# Antibody substitutions at the surface of a YcfA family protein

The binder, an antibody Fv, covered a surface of a bacterial YcfA family protein where loops rich in arginine and lysine lay beside hydrophobic side chains from strands and a helix. All structures and effects described here were computed by a prediction model rather than measured.

Target sequence: MPNRHPLTLKDFIKKLKKFGVVSMARSRGKGSEIILLKPDSEGSTKGAQYPIKNHGKKTTIHVPVIKAALRRFDINEDEFWN

Starting antibody: VH: QVQLVQSGSELKKPGASVKVSCKASEYNKTSVSINWVKQAPGQGFEWMGWIDVGNGKPTYAQGFTGRFVFSLDTSVSTAYLQISSLKAEDTATYYCANRTVDDVSYWGQGTTVTVSS VL: DVVMTQTPPSLPVNPGEPASISCRSSQSLVFVDGETYLHWYLQKPGQSPQLLIYKVSNRLSGVPDRFSGSGSGTDFTLKISWVEAEDVGVYFCSQDTDTPETFGGGTKLEIK

Computed backbone of the complex, before any changes:
Amino acid sequence: MPNRHPLTLKDFIKKLKKFGVVSMARSRGKGSEIILLKPDSEGSTKGAQYPIKNHGKKTTIHVPVIKAALRRFDINEDEFWN
Amino acid sequence: QVQLVQSGSELKKPGASVKVSCKASEYNKTSVSINWVKQAPGQGFEWMGWIDVGNGKPTYAQGFTGRFVFSLDTSVSTAYLQISSLKAEDTATYYCANRTVDDVSYWGQGTTVTVSS
Amino acid sequence: DVVMTQTPPSLPVNPGEPASISCRSSQSLVFVDGETYLHWYLQKPGQSPQLLIYKVSNRLSGVPDRFSGSGSGTDFTLKISWVEAEDVGVYFCSQDTDTPETFGGGTKLEIK
């Protein structure tokens, strides 16, 4: 298996943007929840969602969570890690 | 493109209640949250909190956890701010602001609530 | 709470002259997603606040290109390349990188 590794929250969100996923925070601050959303149409709040806990700058997204999110958004793992 | 229209200004006595409405044409499709903002006479803006459009759950800023209630009626695309047991310090203009998925916020025209005996 | 310090509080200008408004935050406005949630509004006399610039430099559709935003971290600037009579009002910055959302004290732009 190629190098599949934990990502920072920032890098995970940045990579997901290439696949049409946006981040949607209800509020911002330590302990808040970020909703990852793949909208059904541009600007819509409707579509597949995956919640991520914001533990601050040090938040690490581990590989099992990355895989689960990719599955939720129907994103090919090999394309994501490319 | 999103227009928010608030209810008219109100003159109230101490101890009364007021309910401010905030109506938009498109809350359910693009709206993430409705935020409420207070501006007392001669003062800056103070964020009061917000209500989640998707699940209707409010979050209140510190200082607004008592007499203030946010609610949402998606069937008529209207958000509400209710203030009970009105005090003189509640005299202010209250704004609603709709935040979208694209991080854009649209504000209502404001509703002035005046509390005097 | 994030303190937003806005200068100047009053800005008289002649029509056709440039204008510049500064906003400084007490802490970085860069959120964990790499975005900076600093916004600029104009409240014209008797009107709702209207968004001009969101996330530092993104001009909202319909806002004239003579308005521009710049900055990073804690220091931000709104510039008007040339001022027109319709630009009169109170400008304010806001942040929602952290809770509670907070606002600058405002800058009243007026024609000399």

Residues were numbered sequentially along each chain, not by an antibody scheme. Initially, the heavy chain covered target Met24, Arg26, Ser27, Gly43 and Thr45, the light chain reached target Leu9, Lys17, Ile34 and Asn54, and both met target Arg28. Each mutant was built on and compared with the best design so far, called the template.

(1) With heavy-chain p.Val32Phe engineered in, the antibody was predicted to be a tighter partner for the target. Valine at this CDR-H1 position had rested against target Met24, whereas phenylalanine also reached target Arg26. The broader ring probably covered more of the methionine and the arginine's hydrocarbon stem. Heavy-chain Trp50 also gained a hydrogen bond to the target Arg26 backbone. This mutant became the template.

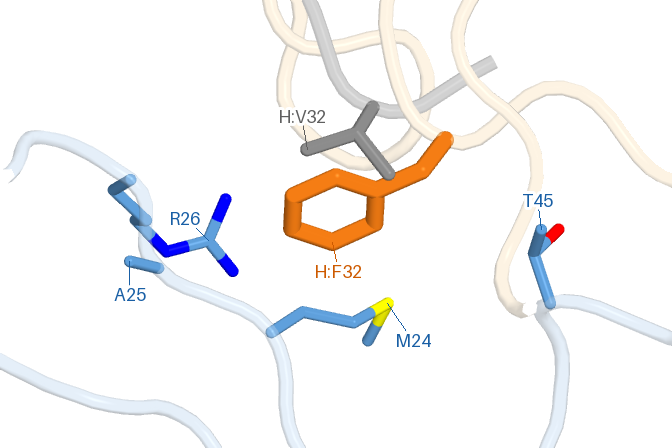
Heavy-chain p.Val32Phe is shown with the old side chain gray, the new one orange, and target Met24, Ala25, Arg26 and Thr45 blue. The close-ups each come from a single predicted structure, whose polar contacts are dashed; the text counts only contacts that most of the models share.

(2) The mutant heavy-chain p.Asp103Glu + light-chain p.Asp96Ser preserved predicted binding. In CDR-H3, glutamate formed a salt bridge with target Arg28, which the aspartate only grazed in this template. In CDR-L3, serine gave up a salt bridge to that arginine but kept the backbone hydrogen bond. The changes may have offset each other, and the template stayed.

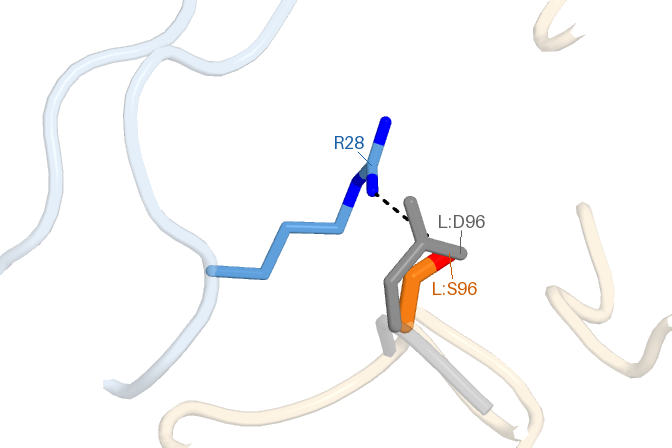
Light-chain p.Asp96Ser is shown with target Arg28.

(3) The light-chain p.Asp33Ala mutant was judged far worse than the template in predicted binding. This CDR-L1 aspartate had only brushed target Lys10, Ile13 and Ser23, yet without it the model could not place the antibody reliably. Such light contacts did not explain the loss; loop shape or attraction to the basic surface may have mattered.

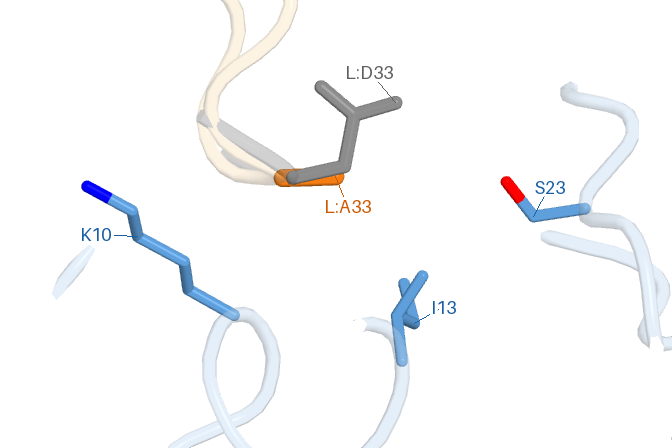
Light-chain p.Asp33Ala is shown with target Lys10, Ile13 and Ser23.

(4) Introducing light-chain p.Phe31Asp made the antibody a looser predicted partner. The CDR-L1 ring had lain against target Arg28 and Ile34. Aspartate formed a salt bridge with the arginine but left the isoleucine, and light-chain Tyr37 lost its contact with target Arg28. A charge pair apparently could not replace a broad nonpolar face.

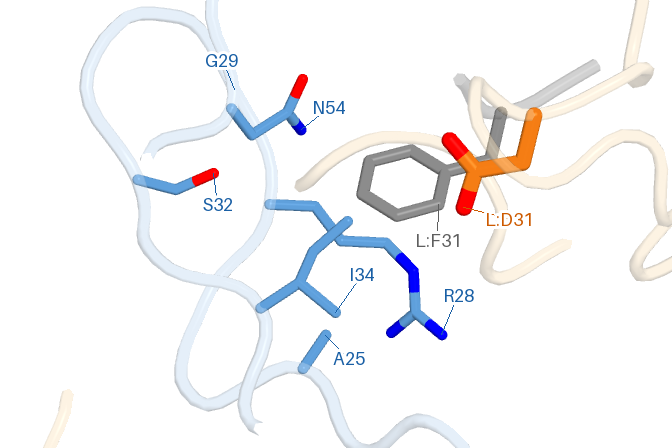
Light-chain p.Phe31Asp is shown with target residues including Arg28, Ile34 and Asn54.

(5) In the mutant light-chain p.Ser28Thr + p.Val30Pro + p.Phe31Ala + p.Thr97Tyr, predicted binding was diminished. The first two substitutions lost faint contacts with target Lys57, and alanine kept target Arg28 but not Ile34. The new CDR-L3 tyrosine settled against target Arg28 and Gly29 with backbone hydrogen bonding. That gain seemingly did not repay the losses, though no single substitution could be blamed.

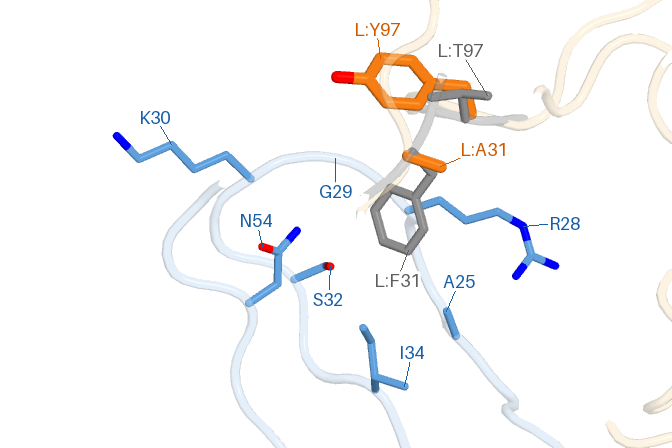
Light-chain p.Phe31Ala + p.Thr97Tyr is shown with target residues including Arg28, Gly29 and Ile34.

(6) Against the template, light-chain p.Phe31Ile + p.Asp98Glu was predicted to bind far worse, and no dependable complex emerged. The ring over target Arg28 and Ile34 had become a branched side chain, while an acid skimming target Arg28 and Gly29 had grown longer. Losing the flat ring was a plausible cause, but was not isolated.

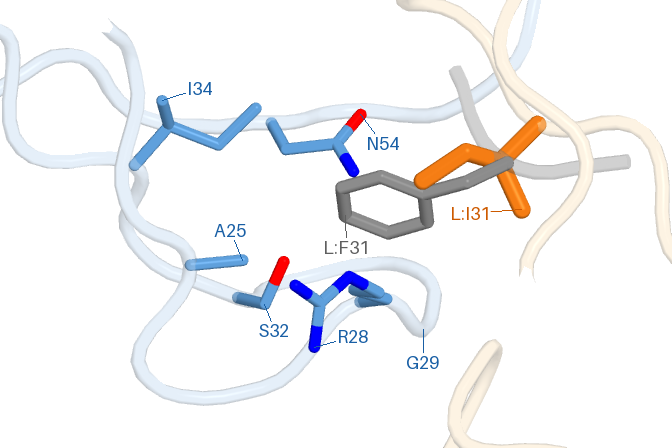
Light-chain p.Phe31Ile is shown with target residues including Arg28 and Ile34.

(7) Given heavy-chain p.Val101Ile + light-chain p.Asp96Ser, the target was expected to find the antibody a tighter partner. The CDR-H3 valine had touched target Met24, Gly43 and Thr45; isoleucine met target Val22 and Thr45, and heavy-chain Phe32 now reached that threonine too. Serine again kept the backbone bond to target Arg28 without the salt bridge. Longer hydrophobic reach may have helped, although neither substitution was tested alone. Both entered the template.

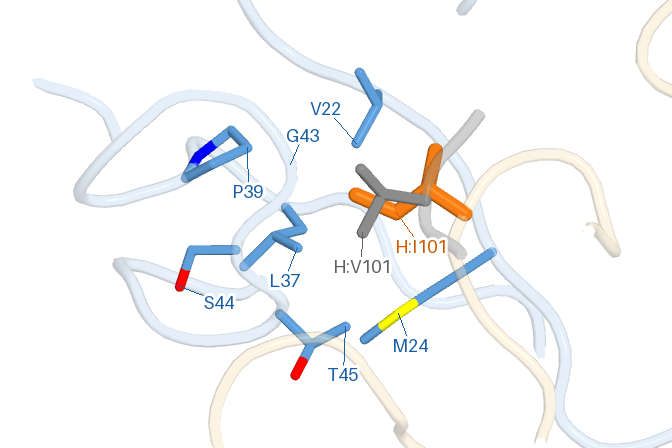
Heavy-chain p.Val101Ile is shown with target residues including Val22, Met24, Gly43 and Thr45.

(8) The mutant heavy-chain p.Asp52Tyr + light-chain p.Phe31Met showed greatly diminished predicted binding, with no trustworthy placement. It removed both the CDR-H2 salt bridge to target Arg26 and the ring over target Arg28 and Ile34. Tyrosine lacks the charge and methionine the rigid face, so either could have been responsible.

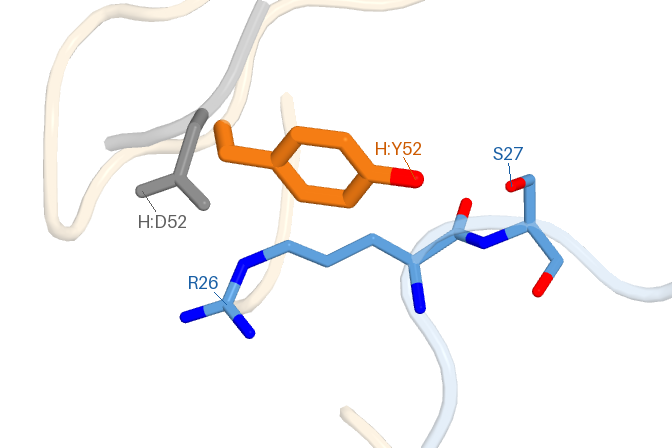
Heavy-chain p.Asp52Tyr, laid onto the template's pose, is shown with target Arg26 and Ser27.

(9) Light-chain p.Asp33Gly was judged a far worse binder than the template in the prediction. The aspartate now lay against target Ile13 and hydrogen-bonded to target Ser23. Glycine offered no side chain for either role, and the docking became uncertain. Since alanine had done similar damage, added flexibility alone seemed an unlikely explanation.

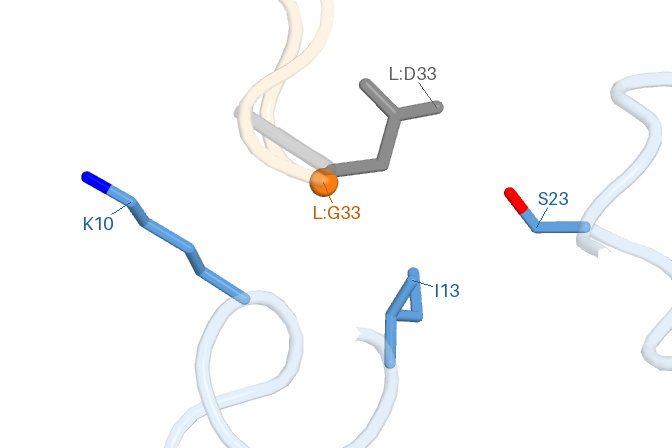
Light-chain p.Asp33Gly is shown with target Lys10, Ile13 and Ser23.

(10) Engineering in light-chain p.Tyr37Trp left the antibody an essentially unchanged predicted partner. Both rings at this CDR-L1 position lay against target Arg28, as suits aromatic faces beside a flat, positive group. Heavy-chain contacts shifted, with gains and losses near target Arg26 and Thr45. The substitution was not adopted here.

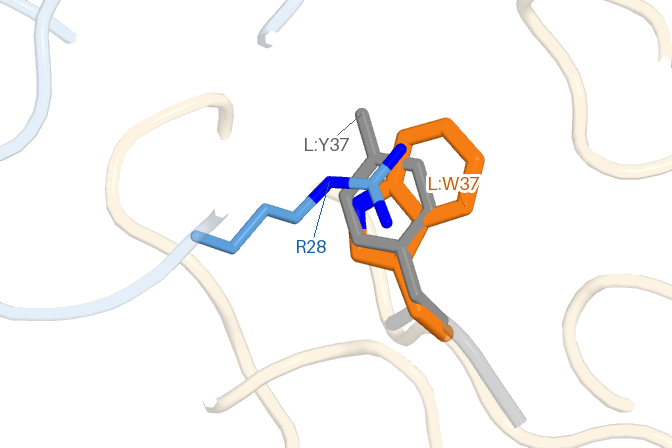
Light-chain p.Tyr37Trp is shown with target Arg28.

(11) For the mutant light-chain p.Phe31Ile + p.Gly34Leu, predicted binding fell sharply and the model settled on no reliable arrangement. The ring against target Arg28 and Ile34 was gone, and leucine replaced a glycine lying close to target Lys10. Crowding or loop strain was possible, but this isoleucine had already accompanied a large loss without the leucine.

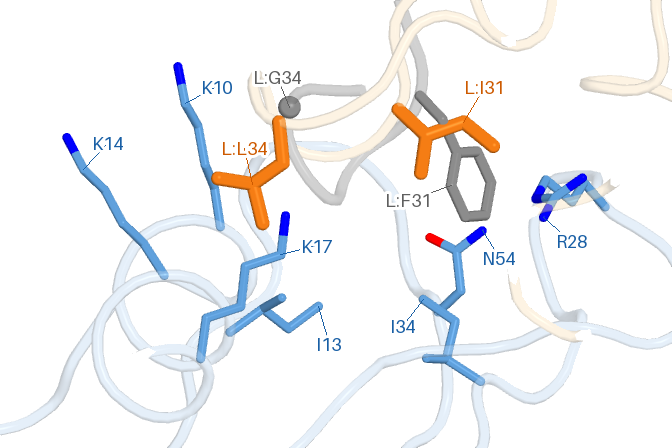
Light-chain p.Phe31Ile + p.Gly34Leu, laid onto the template's pose, is shown with target residues including Lys10, Arg28 and Ile34.

(12) Compared with the template, heavy-chain p.Asp103Thr was predicted to bind worse. The aspartate formed a salt bridge with target Arg28 in this template, whereas neutral threonine hardly reached it. Together with the glutamate tolerated in mutant 2, this suggested that negative charge mattered more than exact length.

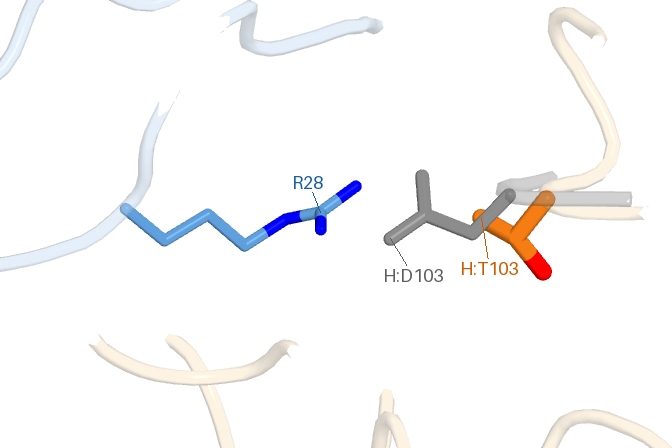
Heavy-chain p.Asp103Thr is shown with target Arg28.

(13) With heavy-chain p.Ser31Arg, the target was expected to find the antibody a looser partner. The CDR-H1 serine had hydrogen-bonded through its backbone to target Thr45, while arginine made no lasting contact. A long, positive side chain beside a basic target may have pushed this stretch of backbone out of position.

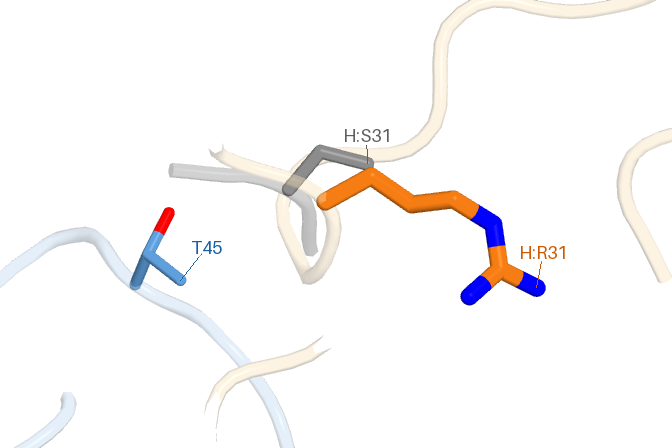
Heavy-chain p.Ser31Arg is shown with target Thr45.

(14) The mutant light-chain p.Tyr37Asn had greatly diminished predicted binding. Unlike tyrosine, asparagine did not hold target Arg28. Light-chain Thr99 picked up contact with that arginine, but the heavy-chain Asp103 salt bridge and some heavy-chain contacts with target Thr45 disappeared. Since tryptophan had been tolerated, a ring here probably positioned the arginine for its other partners.

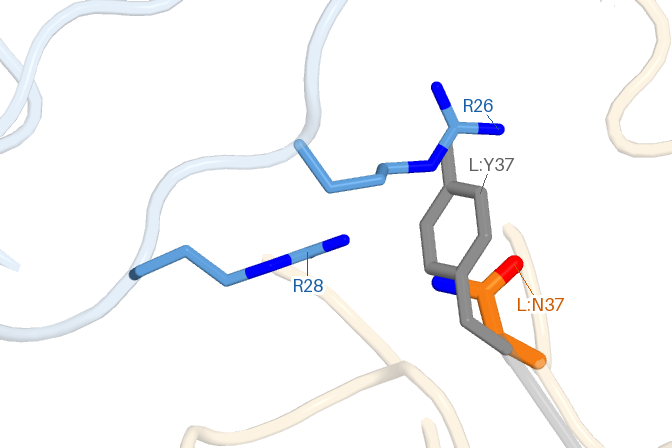
Light-chain p.Tyr37Asn is shown with target Arg26 and Arg28.

(15) The combination heavy-chain p.Trp50Phe + light-chain p.Phe31Tyr + p.Val32Ile + p.Tyr37Trp was judged better than the template in predicted binding. Light-chain Tyr31 kept the ring against target Arg28 and Ile34 and added hydrogen bonds to target Ser32 and Asn54. Light-chain Ile32 retained target Leu9 and Asn54 and exchanged Gly56 for Ile34 and Lys57. Heavy-chain Phe50 still covered target Arg26 and Ser27, light-chain Trp37 still met target Arg28, and light-chain Ser96 gained a further hydrogen bond to that arginine. The added hydroxyl and hydrophobic reach were plausible contributors, but only the tryptophan had been tested alone, with little effect. All four entered the template.

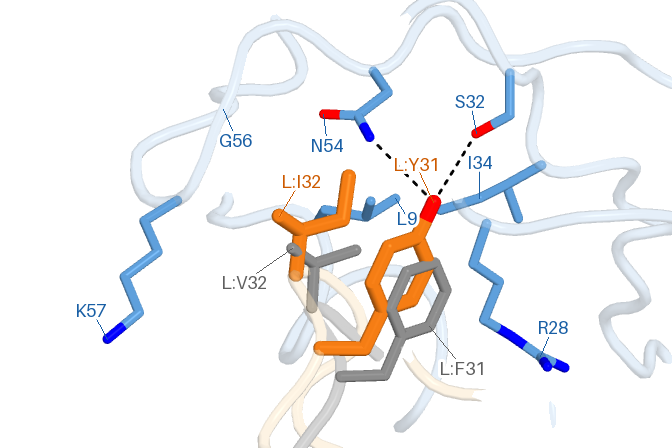
Light-chain p.Phe31Tyr + p.Val32Ile is shown with target residues including Leu9, Arg28, Ser32, Ile34 and Asn54.

(16) Adding light-chain p.Asp33Leu + p.Gly34Tyr produced a far looser predicted partner that could not be docked with confidence. The original pair had only skirted target Leu9, Lys10 and Ile13, so contacts explained little. Bulky replacements may have distorted CDR-L1, though losing the aspartate alone had been very costly in earlier templates.

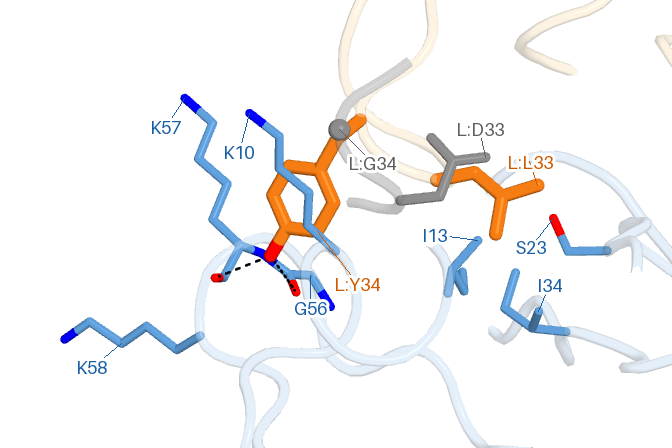
Light-chain p.Asp33Leu + p.Gly34Tyr is shown with target residues including Lys10, Ile13 and Ser23.

(17) The mutant light-chain p.Ser96Asn + p.Thr97Ala showed diminished predicted binding. Asparagine kept the backbone bond to target Arg28 but lost serine's side-chain hydrogen bond, while alanine, like threonine, only grazed the arginine. Heavy-chain Ser31 and Ile101 also lost contact with target Thr45 and Met24, respectively. The small hydroxyl may have fitted better, but the two substitutions were not separated.

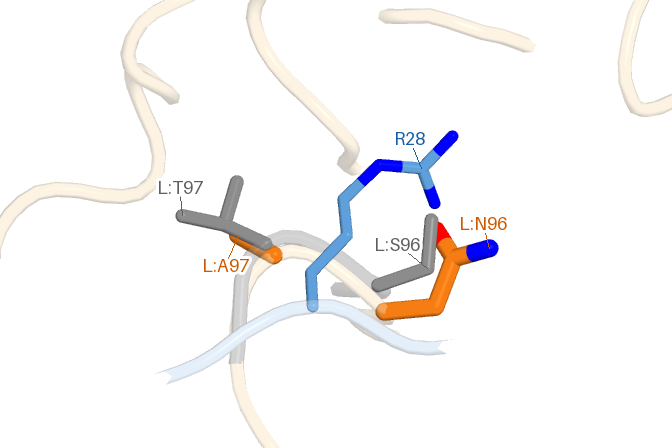
Light-chain p.Ser96Asn + p.Thr97Ala is shown with target Arg28.

Mutant 15 was the best design overall, with a confidently modelled interface and far better predicted binding than the start. It carried heavy-chain p.Val32Phe + p.Trp50Phe + p.Val101Ile and light-chain p.Phe31Tyr + p.Val32Ile + p.Tyr37Trp + p.Asp96Ser.

Final antibody: VH: QVQLVQSGSELKKPGASVKVSCKASEYNKTSFSINWVKQAPGQGFEWMGFIDVGNGKPTYAQGFTGRFVFSLDTSVSTAYLQISSLKAEDTATYYCANRTIDDVSYWGQGTTVTVSS VL: DVVMTQTPPSLPVNPGEPASISCRSSQSLVYIDGETWLHWYLQKPGQSPQLLIYKVSNRLSGVPDRFSGSGSGTDFTLKISWVEAEDVGVYFCSQSTDTPETFGGGTKLEIK

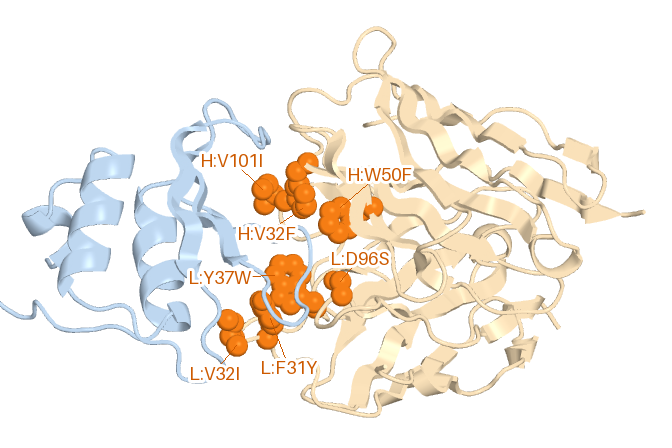
The final complex is shown with the target pale blue, the binder pale orange, and side chains that differ from the start as orange spheres.

The predictions favored surrounding target Arg28 with aromatic rings at light-chain 31 and 37, an acid at heavy-chain 103 and, less certainly, serine at light-chain 96. Target Arg26 was held by heavy-chain Asp52 and rings at heavy-chain 32 and 50. The best design placed isoleucine at heavy-chain 101, against target Val22, Met24 and Thr45, and at light-chain 32, against target Leu9 and Ile34. It also kept the CDR-H1 backbone bonds to target Thr45 and the salt bridge from light-chain Glu35 to target Lys17.

The predictions argued against replacing light-chain Asp33, however slight its contacts looked, removing the ring at light-chain 31 or 37, neutralizing heavy-chain 103, or putting arginine at heavy-chain 31. Bulk at light-chain 34 and loss of heavy-chain Asp52 also looked risky, although both were seen only alongside other substitutions.